The surface this nanobody covers on the HTH-type transcriptional repressor YtrA, from Clostridia, is made of helices and neighbouring loops near the N-terminus, with nonpolar side chains set among polar and charged ones. All structures and binding outcomes described here come from computation, and none has been measured.

The target sequence is: MFHLDFRDRRPLHEQIKEQVKKLIITGVLQPEEQIPSVRDLAHMLAVNPNTIQRAYKELEAEGYIYSIRAKGNFVARRDPGVHNSRREELLKELEHNVAELMYLREPLERVLETVRAVYKKGGLNDD

The starting nanobody is: QVQLVESGGGLVQPGRSLRLSCAASGYEIIFLFMAWYRQAPGKQRELVASILLGIYTRYADSVKGRFTISRDNGKNTVYLQMNSLKPEDTAVYYCNVFTSDYWGQGTQVTVSS

Predicted starting complex, target first:
């Protein structure tokens, strides 16, 4: 219920940002790959270019893409120094989620297993 | 919720063609990634073709030159034109609009004499 309502009502730029981010973290978009211009993507999706521009600016601020003047936008390399504040933000969100799971009486062993499963599924050594 | 409905499969002789279609529905924006996967009995599901960011097409080596992925602009509808079908193309074909999370029932393609 909540996931459906929340997901269906998010602003368009946030939905686009999350889709591009998912393509990057899953490896469908590789580091250094060029992504479409704001204009081209807006045209293909039939949305306002400002929506795409906002999504791209937020992705760049989070370190997932970068721009080269006169050449376009590209997928960023995985560099720990570039993503430091994003990592801390994610760890704070994890702490919040774990605290809520503790309130709901979720055993520590189950929480740890969930984390281990994500790392096993990914199978990657992050930089 | 995203719902995925694949169609167009069937039993065909080698060398023939089929056109698969997939409609995705929901409240969300046009999806940036739409792809076709297939799974043969006893094998893992494999990527067949994708259309990325509405523009970039990619193909598995085994289908390159024979299969074509396309989509309708401004819609969450994706197609797979499968030409020169071979017995090794026999599988259940699935479409996907995210990298992993949403799967439909699939459509069976069987290529045999």
């Amino acid at each position: 219920m909540f996931h459906l309502d929340f997901r269906d009502r998010r602003p368009l730029h946030e939905q686009i940002k999350e889709q591009v981010k998912k393509l990057i973290i899953t490896g469908v978009l590789q580091p250094e790959e060029q992504i479409p211009s704001v204009r081209d993507l807006a045209h293909m999706l039939a949305v306002n270019p400002n929506t795409i521009q906002r999504a791209y600016k937020e992705l760049e601020a989070e370190g997932y893409i970068y721009s080269i003047r006169a050449k376009g936008n590209f997928v960023a390399r995985r560099d720990p120094g570039v993503h430091n504040s994003r990592r801390e933000e994610l760890l704070k969100e994890l702490e919040h989620n774990v605290a809520e799971l503790m309130y709901l009486r979720e055993p520590l062993e189950r929480v740890l297993e969930t984390v281990r499963a994500v790392y096993k599924k990914g199978g990657l050594n992050d930089d | 919720q995203v719902q995925l409905v694949e169609s167009g499969g069937g039993l065909v002789q080698p060398g023939r063609s089929l056109r698969l279609s997939c409609a995705a529905s929901g409240y969300e924006i046009i999806f940036l990634f739409m792809a076709w996967y297939r799974q043969a009995p006893g094998k893992q599901r494999e990527l067949v073709a994708s259309i990325l960011l509405g523009i970039y097409t990619r193909y598995a080596d085994s289908v390159k030159g024979r299969f074509t992925i396309s989509r309708d602009n401004g819609k969450n509808t994706v197609y797979l034109q499968m030409n020169s079908l071979k017995p090794e193309d026999t599988a259940v074909y699935y479409c996907n609009v995210f990298t992993s999370d949403y799967w439909g029932q699939g459509t069976q393609v069987t290529v045999s004499s």

Residues are numbered sequentially along each chain, not by an antibody scheme. Each step makes one or more swaps in the running best, initially the starting nanobody, and is compared with it. Swapped residues always belong to the binder, and the residues they touch belong to the target.

The first step is I29M+D101E. Ile29, in CDR1, rests against the target's Leu12, Gln15 and Ile16, while Asp101, in CDR3, has no lasting partner. Predicted binding is essentially unchanged, and the starting design stays. Met29 only grazes Gln15 and Gln19, and Glu101 remains unengaged. A new salt bridge from binder Glu28 to target Arg9 may offset the lost packing.

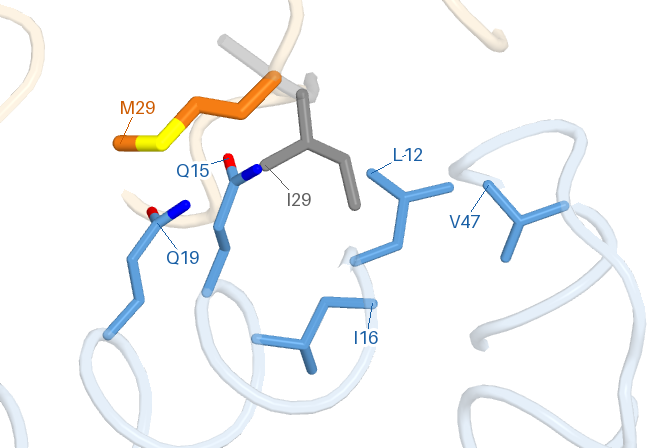
I29M is shown near target Leu12, Gln15, Ile16 and Gln19, with the old side chain gray, the new one orange and target residues blue. In every panel, a dashed line is a polar contact in that particular model; a bond that most other predictions lack is treated as absent in the text.

In F31L+F98Y, Phe31 of CDR1 starts out brushing Gln19, and Phe98 of CDR3 lies against Gln19 and Lys22. The predicted effect is neutral, so neither swap is kept. Leu31 is just as peripheral, Tyr98 moves to Leu23, Thr26 and Val28, and binder Ile55 reaches Met44. The ring seems to trade one resting place for a comparable one.

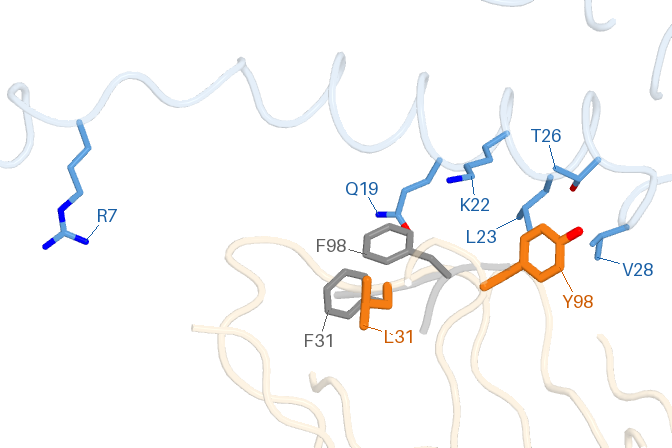
F31L+F98Y is shown with target Gln19, Lys22, Leu23, Thr26 and Val28.

T99Y replaces a CDR3 threonine that lightly touches Lys22 and Thr26. It makes no appreciable difference to predicted binding and is dropped. Tyr99 lies along Lys22, whose long carbon chain can accommodate a ring, but binder Ile29 loses Leu12, perhaps cancelling the benefit.

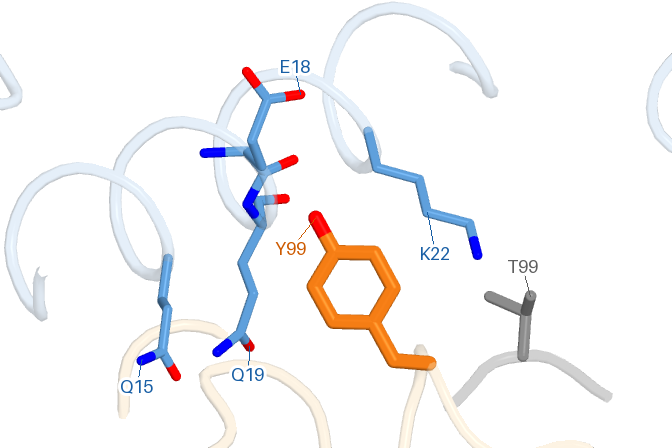
T99Y is shown near target Glu18, Gln19 and Lys22, with the old binder laid onto the new pose.

Next comes I30N+L52M. Ile30, in CDR1, contacts Leu45, and Leu52, in CDR2, sits against Leu23, Val28 and Leu29. The pair is predicted to weaken binding and is discarded. The variant cannot be placed reliably on the target, so its contacts are unknown. A polar amide may be a poor partner for Leu45, though the methionine could also be responsible.

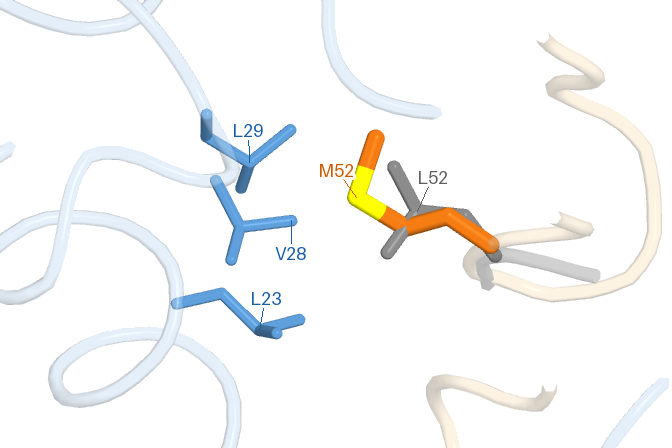
L52M is shown beside target Leu23, Val28 and Leu29.

L52I alters the same leucine, with its contacts to Leu23, Val28 and Leu29, on its own. The predicted effect is positive, and this becomes the running best. Ile52 retains only Val28, and binder Ile29 loses Leu12. However, binder Tyr27 gains Leu4, Tyr56 gains Ile35, and Phe98 forms a backbone hydrogen bond to Lys22. Branching nearer the backbone may let the surrounding loops settle more favorably.

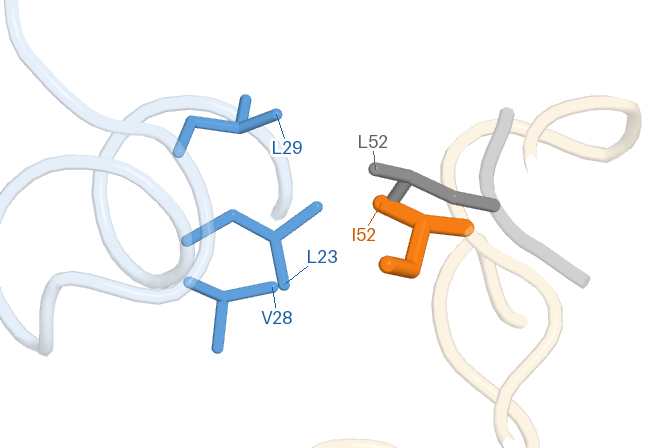
L52I is shown with target Leu23, Val28 and Leu29.

G26R+F31G+L32M changes CDR1 at three places. Gly26 has no regular contact and Phe31 skims Gln19, whereas Leu32 lies against Gln19 and Leu45 and hydrogen-bonds to Gln19 through its backbone. Predicted binding weakens sharply, and the swaps are dropped. No dependable pose emerges. Removing one glycine and adding another could reshape the loop, but no single swap can be blamed.

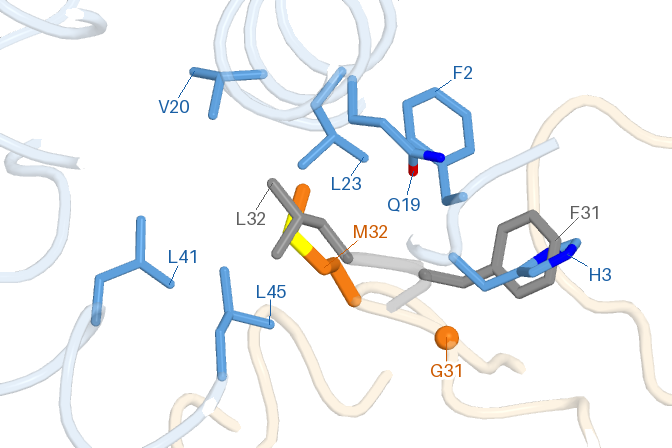
F31G and L32M are shown among target Gln19, Val20, Leu23 and Leu45.

T99L acts on a threonine now in faint contact with Lys22 and Val28. The predicted effect is strongly negative, and the running best stands. The model finds no convincing placement for this variant, and the threonine's slight contacts do not explain so large a loss.

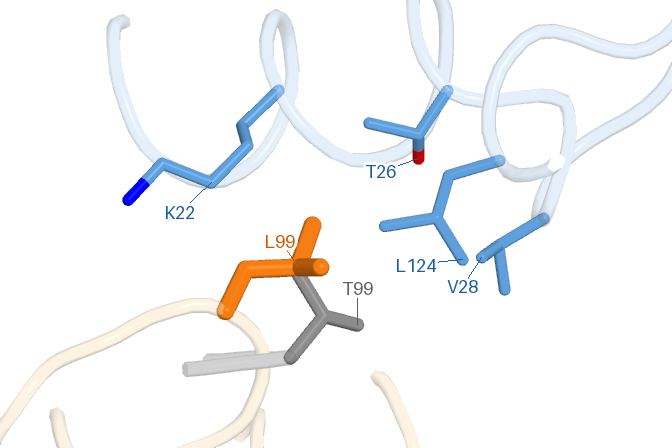
T99L is shown near target Lys22, Thr26 and Val28.

The following step is I30F+F31T+L53G. Ile30 touches Leu45 and makes a backbone hydrogen bond to Gln19, Phe31 grazes Gln19, and Leu53 of CDR2 nestles among Leu23, Leu29, Ile35 and Pro36. Together the swaps are predicted to weaken binding greatly, and none is kept. The pose is again uncertain. Glycine would leave the hydrophobic site around position 53 empty, a plausible but unisolated cause.

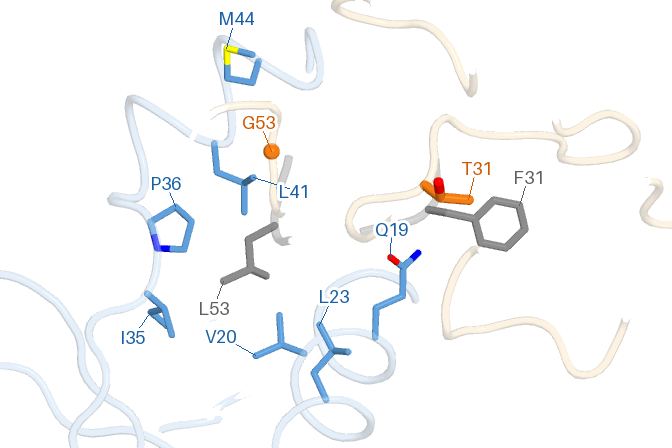
F31T and L53G are shown with target Gln19, Leu23, Ile35 and Pro36.

Y27Q+F98L removes two rings: Tyr27 of CDR1, against Leu4, and Phe98, against Gln19 and Lys22 with a backbone hydrogen bond to the latter. Predicted binding holds level, leaving the running best in place. Gln27 finds Phe6, and Leu98 meets Lys22 and Leu23, which suggests that neither ring is essential.

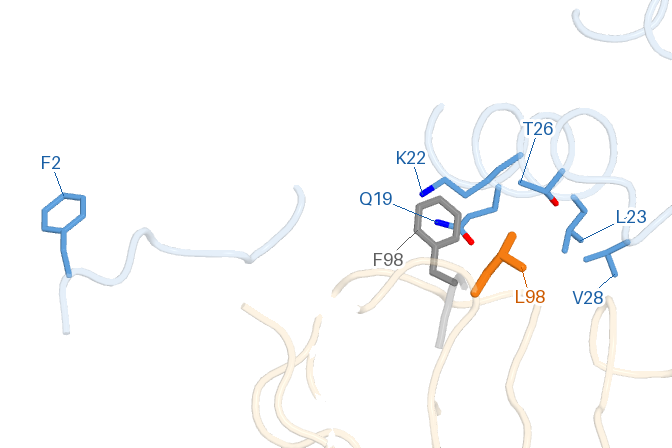
F98L is shown beside target Gln19, Lys22 and Leu23.

In I29S+R58K, Ile29 begins against Asp8 and Gln15, while Arg58 of CDR2 forms a salt bridge with Glu33 and a hydrogen bond to the backbone of Val28. The predicted effect is negative, and both swaps are set aside. The pose shifts: Ser29 makes a backbone hydrogen bond to Gln15, Lys58 merely brushes Val28, and the binder's Tyr27 contact with Leu4 and Phe98 bond to Lys22 disappear. Lysine keeps the charge but may be unable to bridge two partners as arginine's broad guanidinium group does.

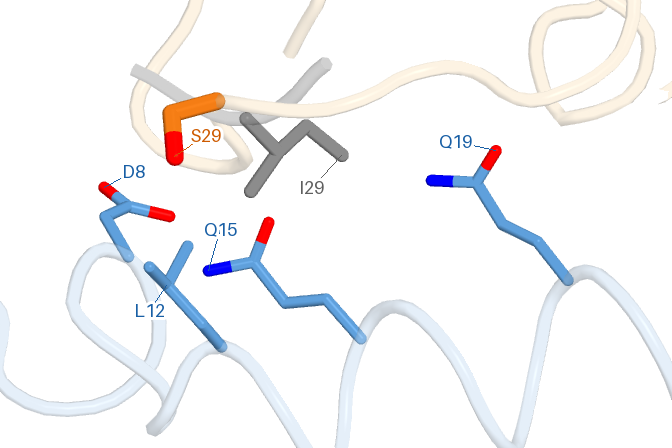
I29S is shown with target Asp8, Gln15 and Gln19.

I29V+L53P+F98L revisits Ile29 at Asp8 and Gln15, Leu53 among Leu23, Leu29, Ile35 and Pro36, and Phe98 at Gln19 and Lys22. A large weakening of binding is predicted, so nothing carries forward. Val29 scarcely reaches its partners, Leu98 meets Lys22 and Leu23, and Pro53 leaves its site for Met44. Binder Leu32 gains Val20 and Leu23, but Ile52 loses Val28 and Tyr56 loses Ile35. Since F98L was tolerated earlier, disruption of CDR2 by proline is the likelier cause.

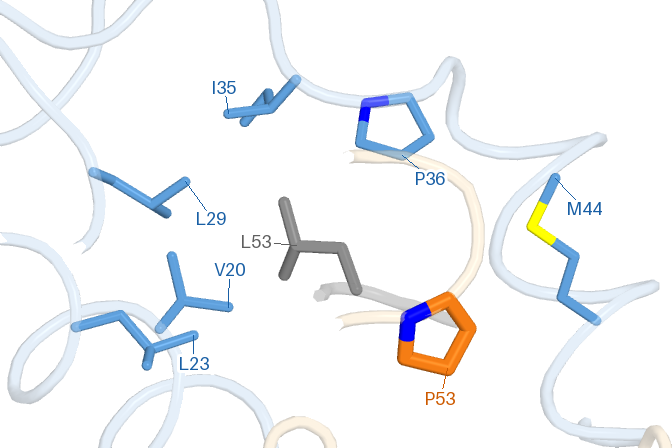
L53P is shown with target Leu23, Leu29, Ile35, Pro36 and Met44.

L53K changes only the leucine held by Leu23, Leu29, Ile35 and Pro36. It is predicted to weaken binding severely and is discarded. No trustworthy pose results. Burying a charge among nonpolar side chains is costly, which probably accounts for the loss.

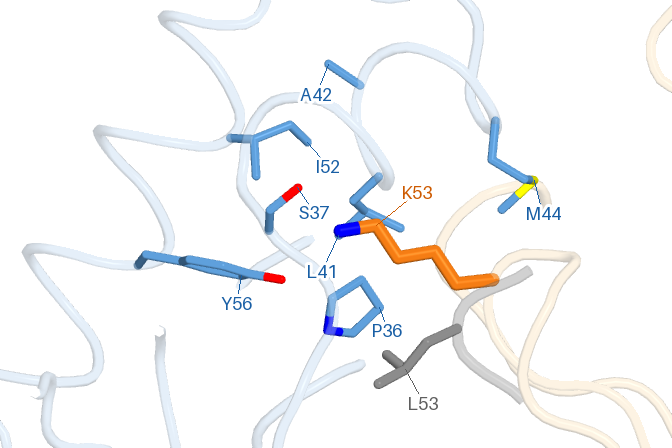
L53K is shown near target Pro36, Leu41 and Met44, with the variant laid onto the earlier design's pose.

I29T+F33Y+T99L involves Ile29 at Asp8 and Gln15, Phe33 of CDR1 against Leu23 and Val28, and Thr99 at the margin of Lys22 and Val28. The combination is predicted to strengthen binding and becomes the running best. Thr29 hydrogen-bonds to Gln15 and Gln19, and Tyr33 keeps the old ring's partners. Leu99 touches Thr26 and forms a backbone-to-backbone hydrogen bond with Phe2. The binder's Val2, Phe31 and Leu32 also gain Phe6, Leu4 and Ile16, respectively. A small hydroxyl side chain plausibly suits the glutamines, though credit cannot be divided. Because T99L alone fared so poorly, its effect evidently depends on the accompanying swaps.

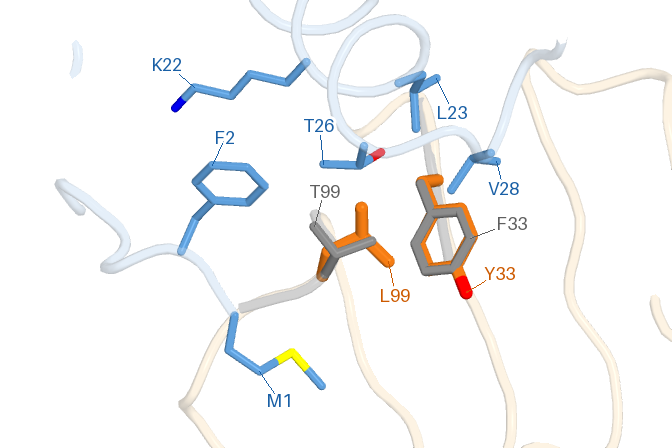
F33Y and T99L are shown with target Phe2, Leu23, Thr26 and Val28.

In E28H+F31V+S100M, Glu28 of CDR1 starts loosely near Phe6, Asp8, Arg9 and Gln15, while Phe31 and the CDR3 residue Ser100 both touch Leu4. Predicted binding weakens, and the swaps are dropped. His28 grazes Arg9, Val31 grazes Gln19, and Met100 has no stable partner. Binder Ile30 gains Leu12 and Ile16, but Tyr27 also loses Leu4 and Thr29 loses its bond to Gln19. Releasing the target's N-terminal segment may be the main cost.

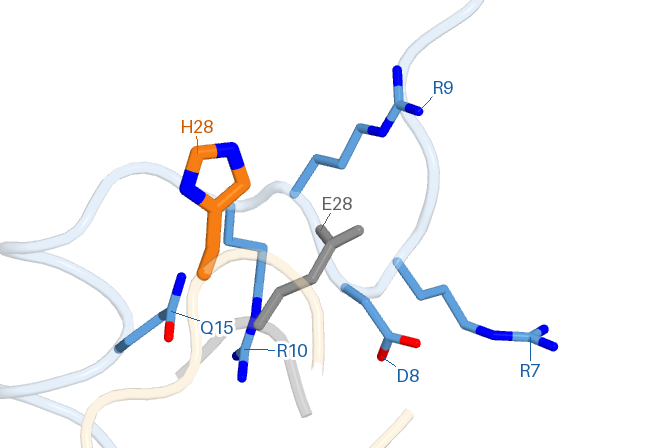
E28H is shown near target Asp8, Arg9 and Gln15.

Y56I+F98G replaces Tyr56 of CDR2, which lies on Ile35 and Pro36 and hydrogen-bonds to the Gln34 backbone, and Phe98, now against Leu4, Gln19 and Lys22. The predicted effect is positive, making this the running best. Ile56 only skims Leu29, Gln34 and Pro36, and binder Asp101 loses a backbone bond to Phe2. Gly98, however, makes a backbone hydrogen bond to Lys22, and binder Leu99 gains Lys22 and Leu23. Removing the ring at 98 may give its neighbour room to settle against the helix, although neither swap is tested alone.

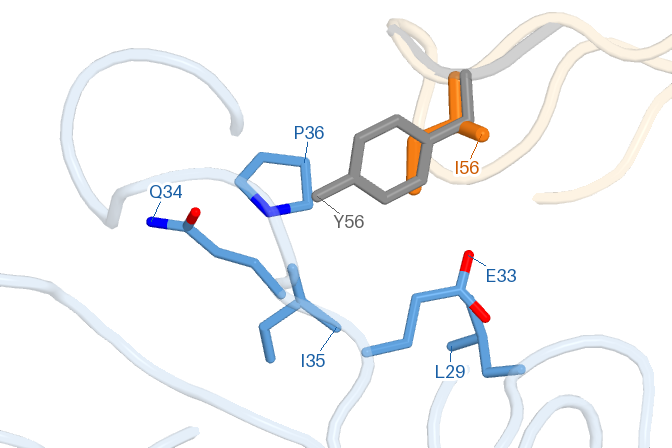
Y56I is shown with target Leu29, Gln34, Ile35 and Pro36.

T29H+F31H+I52Q alters Thr29, bonded to Gln15 and Gln19, Phe31 on Leu4, and Ile52 on Val28. These swaps are predicted to weaken binding and are not retained. His29 preserves the hydrogen bonds and Gln52 still meets Val28, but His31 leaves Leu4 and just reaches Gln19. Binder Leu32 loses Ile16, and Ile55 loses Asp40. Polar replacements at 31 and 52 probably serve their nonpolar partners less well.

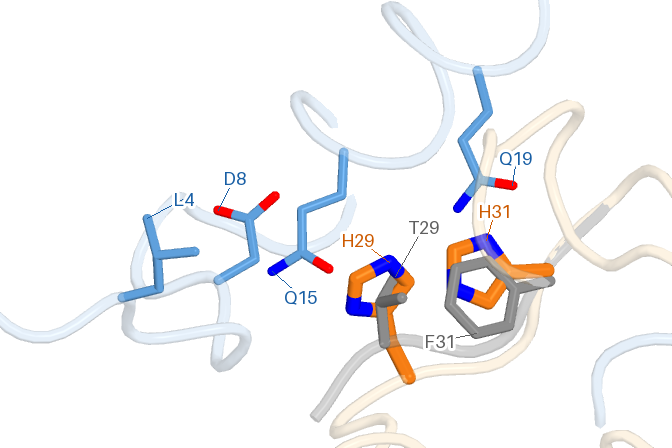
T29H and F31H are shown with target Leu4, Gln15 and Gln19.

S100G+D101S changes Ser100, against Leu4, and Asp101, which lightly touches Met1, Phe2 and His3. The predicted effect is negative, so the running best remains. Gly100 loses contact, Ser101 only brushes Met1, and the pose shifts. CDR1 picks up the target's His3, Leu4 and Arg7, but binder Thr29 and Ile30 give up their hydrogen bonds to the glutamines. A looser CDR3 may allow this rearrangement.

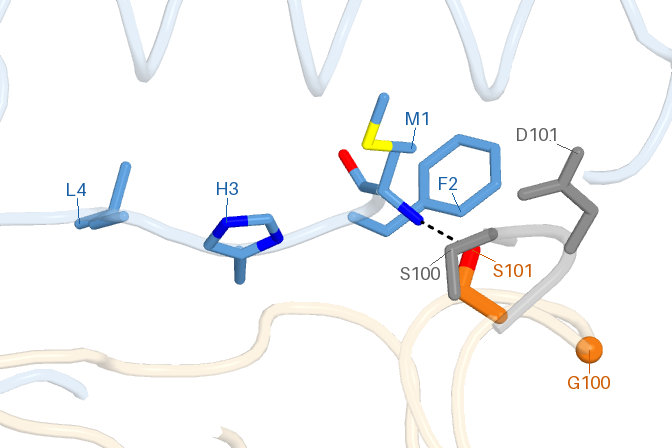
S100G+D101S is shown beside target Met1, Phe2, His3 and Leu4.

In F31H+L32S+L53F, Phe31 starts on Leu4, and Leu32 lies against Ile16, Gln19 and Leu45 with a backbone bond to Gln19. Leu53 occupies its site among Leu23, Leu29, Ile35 and Pro36. Weaker binding is predicted, and the set is discarded. Phe53 keeps those partners and adds Leu41. His31 turns to Gln19, and Ser32 hydrogen-bonds to it through both backbone and side chain, while binder Thr29 loses its bond to Gln15. The added polar contact probably cannot repay CDR1's lost hydrophobic packing.

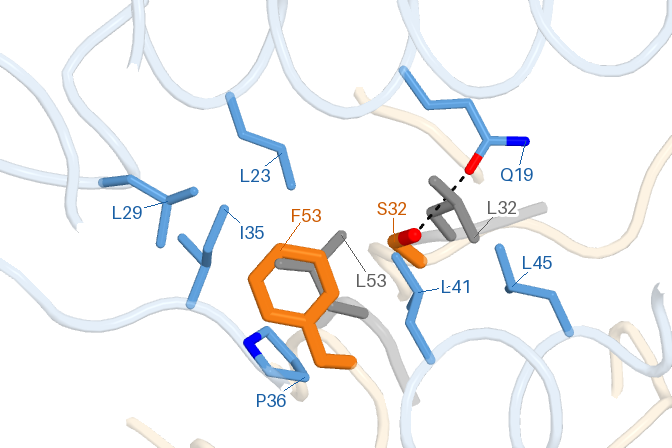
L32S and L53F are shown with target Gln19, Leu23, Ile35, Leu41 and Leu45.

G54Y+S100I enlarges Gly54 of CDR2, in slight contact with Met44, and Ser100, against Leu4. Predicted binding stays about the same, and neither is kept. Tyr54 covers Met44 and Leu45, and binder Ile52 gains Leu23, but Ile100 only grazes Leu4 and Lys22. Binder Thr29 also loses its bond to Gln19, and Leu99 loses Leu23, so gains and losses appear to balance.

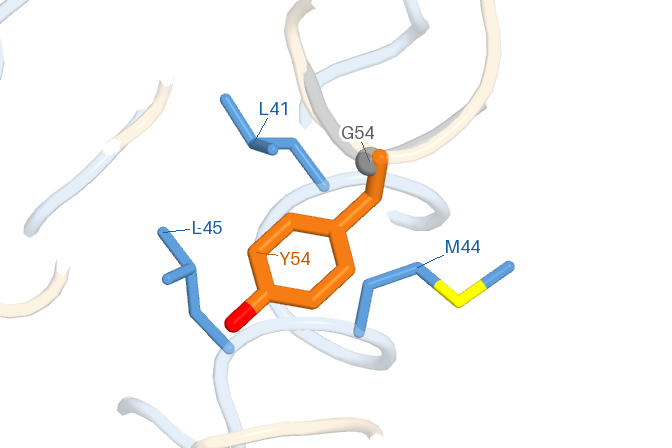
G54Y is shown near target Leu41, Met44 and Leu45.

The best design overall carries I29T+F33Y+L52I+Y56I+F98G+T99L. It is predicted to bind far more strongly than the starting nanobody, with moderate confidence in the modelled interface.

Its sequence is: QVQLVESGGGLVQPGRSLRLSCAASGYETIFLYMAWYRQAPGKQRELVASIILGIITRYADSVKGRFTISRDNGKNTVYLQMNSLKPEDTAVYYCNVGLSDYWGQGTQVTVSS

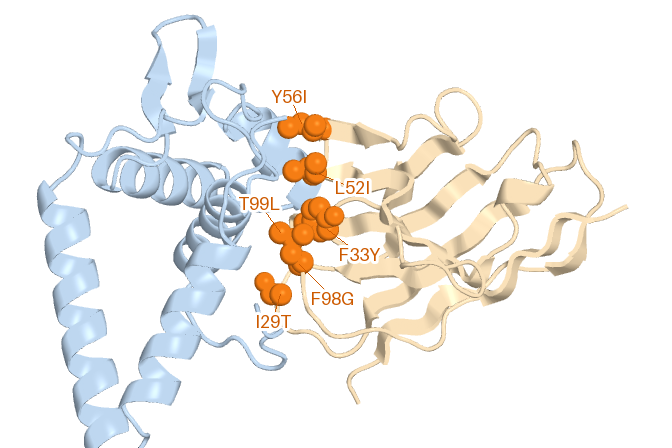
The whole final complex is shown with the target pale blue, the binder pale orange and the side chains that differ from the start as orange spheres.

Against this target, the predictions favor a hydrophobic centre flanked by well-placed polar contacts. In the binder's CDR2, Leu53 fills the site formed by target Leu23, Leu29, Ile35 and Pro36, Ile52 is preferred to leucine beside Val28, and Arg58 links Glu33 with the Val28 backbone. In CDR1, they favor nonpolar Ile30 and Leu32 against target Leu45, Phe31 on Leu4, and a ring at 33 over Leu23 and Val28. Target Gln15 and Gln19 are served by the small polar Thr29, with the backbones of binder residues 30 and 32 also bonding to Gln19. In CDR3, they favor Gly98 beside Leu99, which covers target Lys22, Leu23, Thr26 and Val28, and a small Ser100 against Leu4.

The predictions argue most clearly against a charge at binder position 53. Less directly, since these swaps came in groups, they disfavor glycine or proline there, polar replacements at 30, 31, 32 and 52, and lysine at 58. Added bulk at 54, 98 or 99 brings no dependable predicted gain, and Leu99 is favored only alongside the other retained swaps.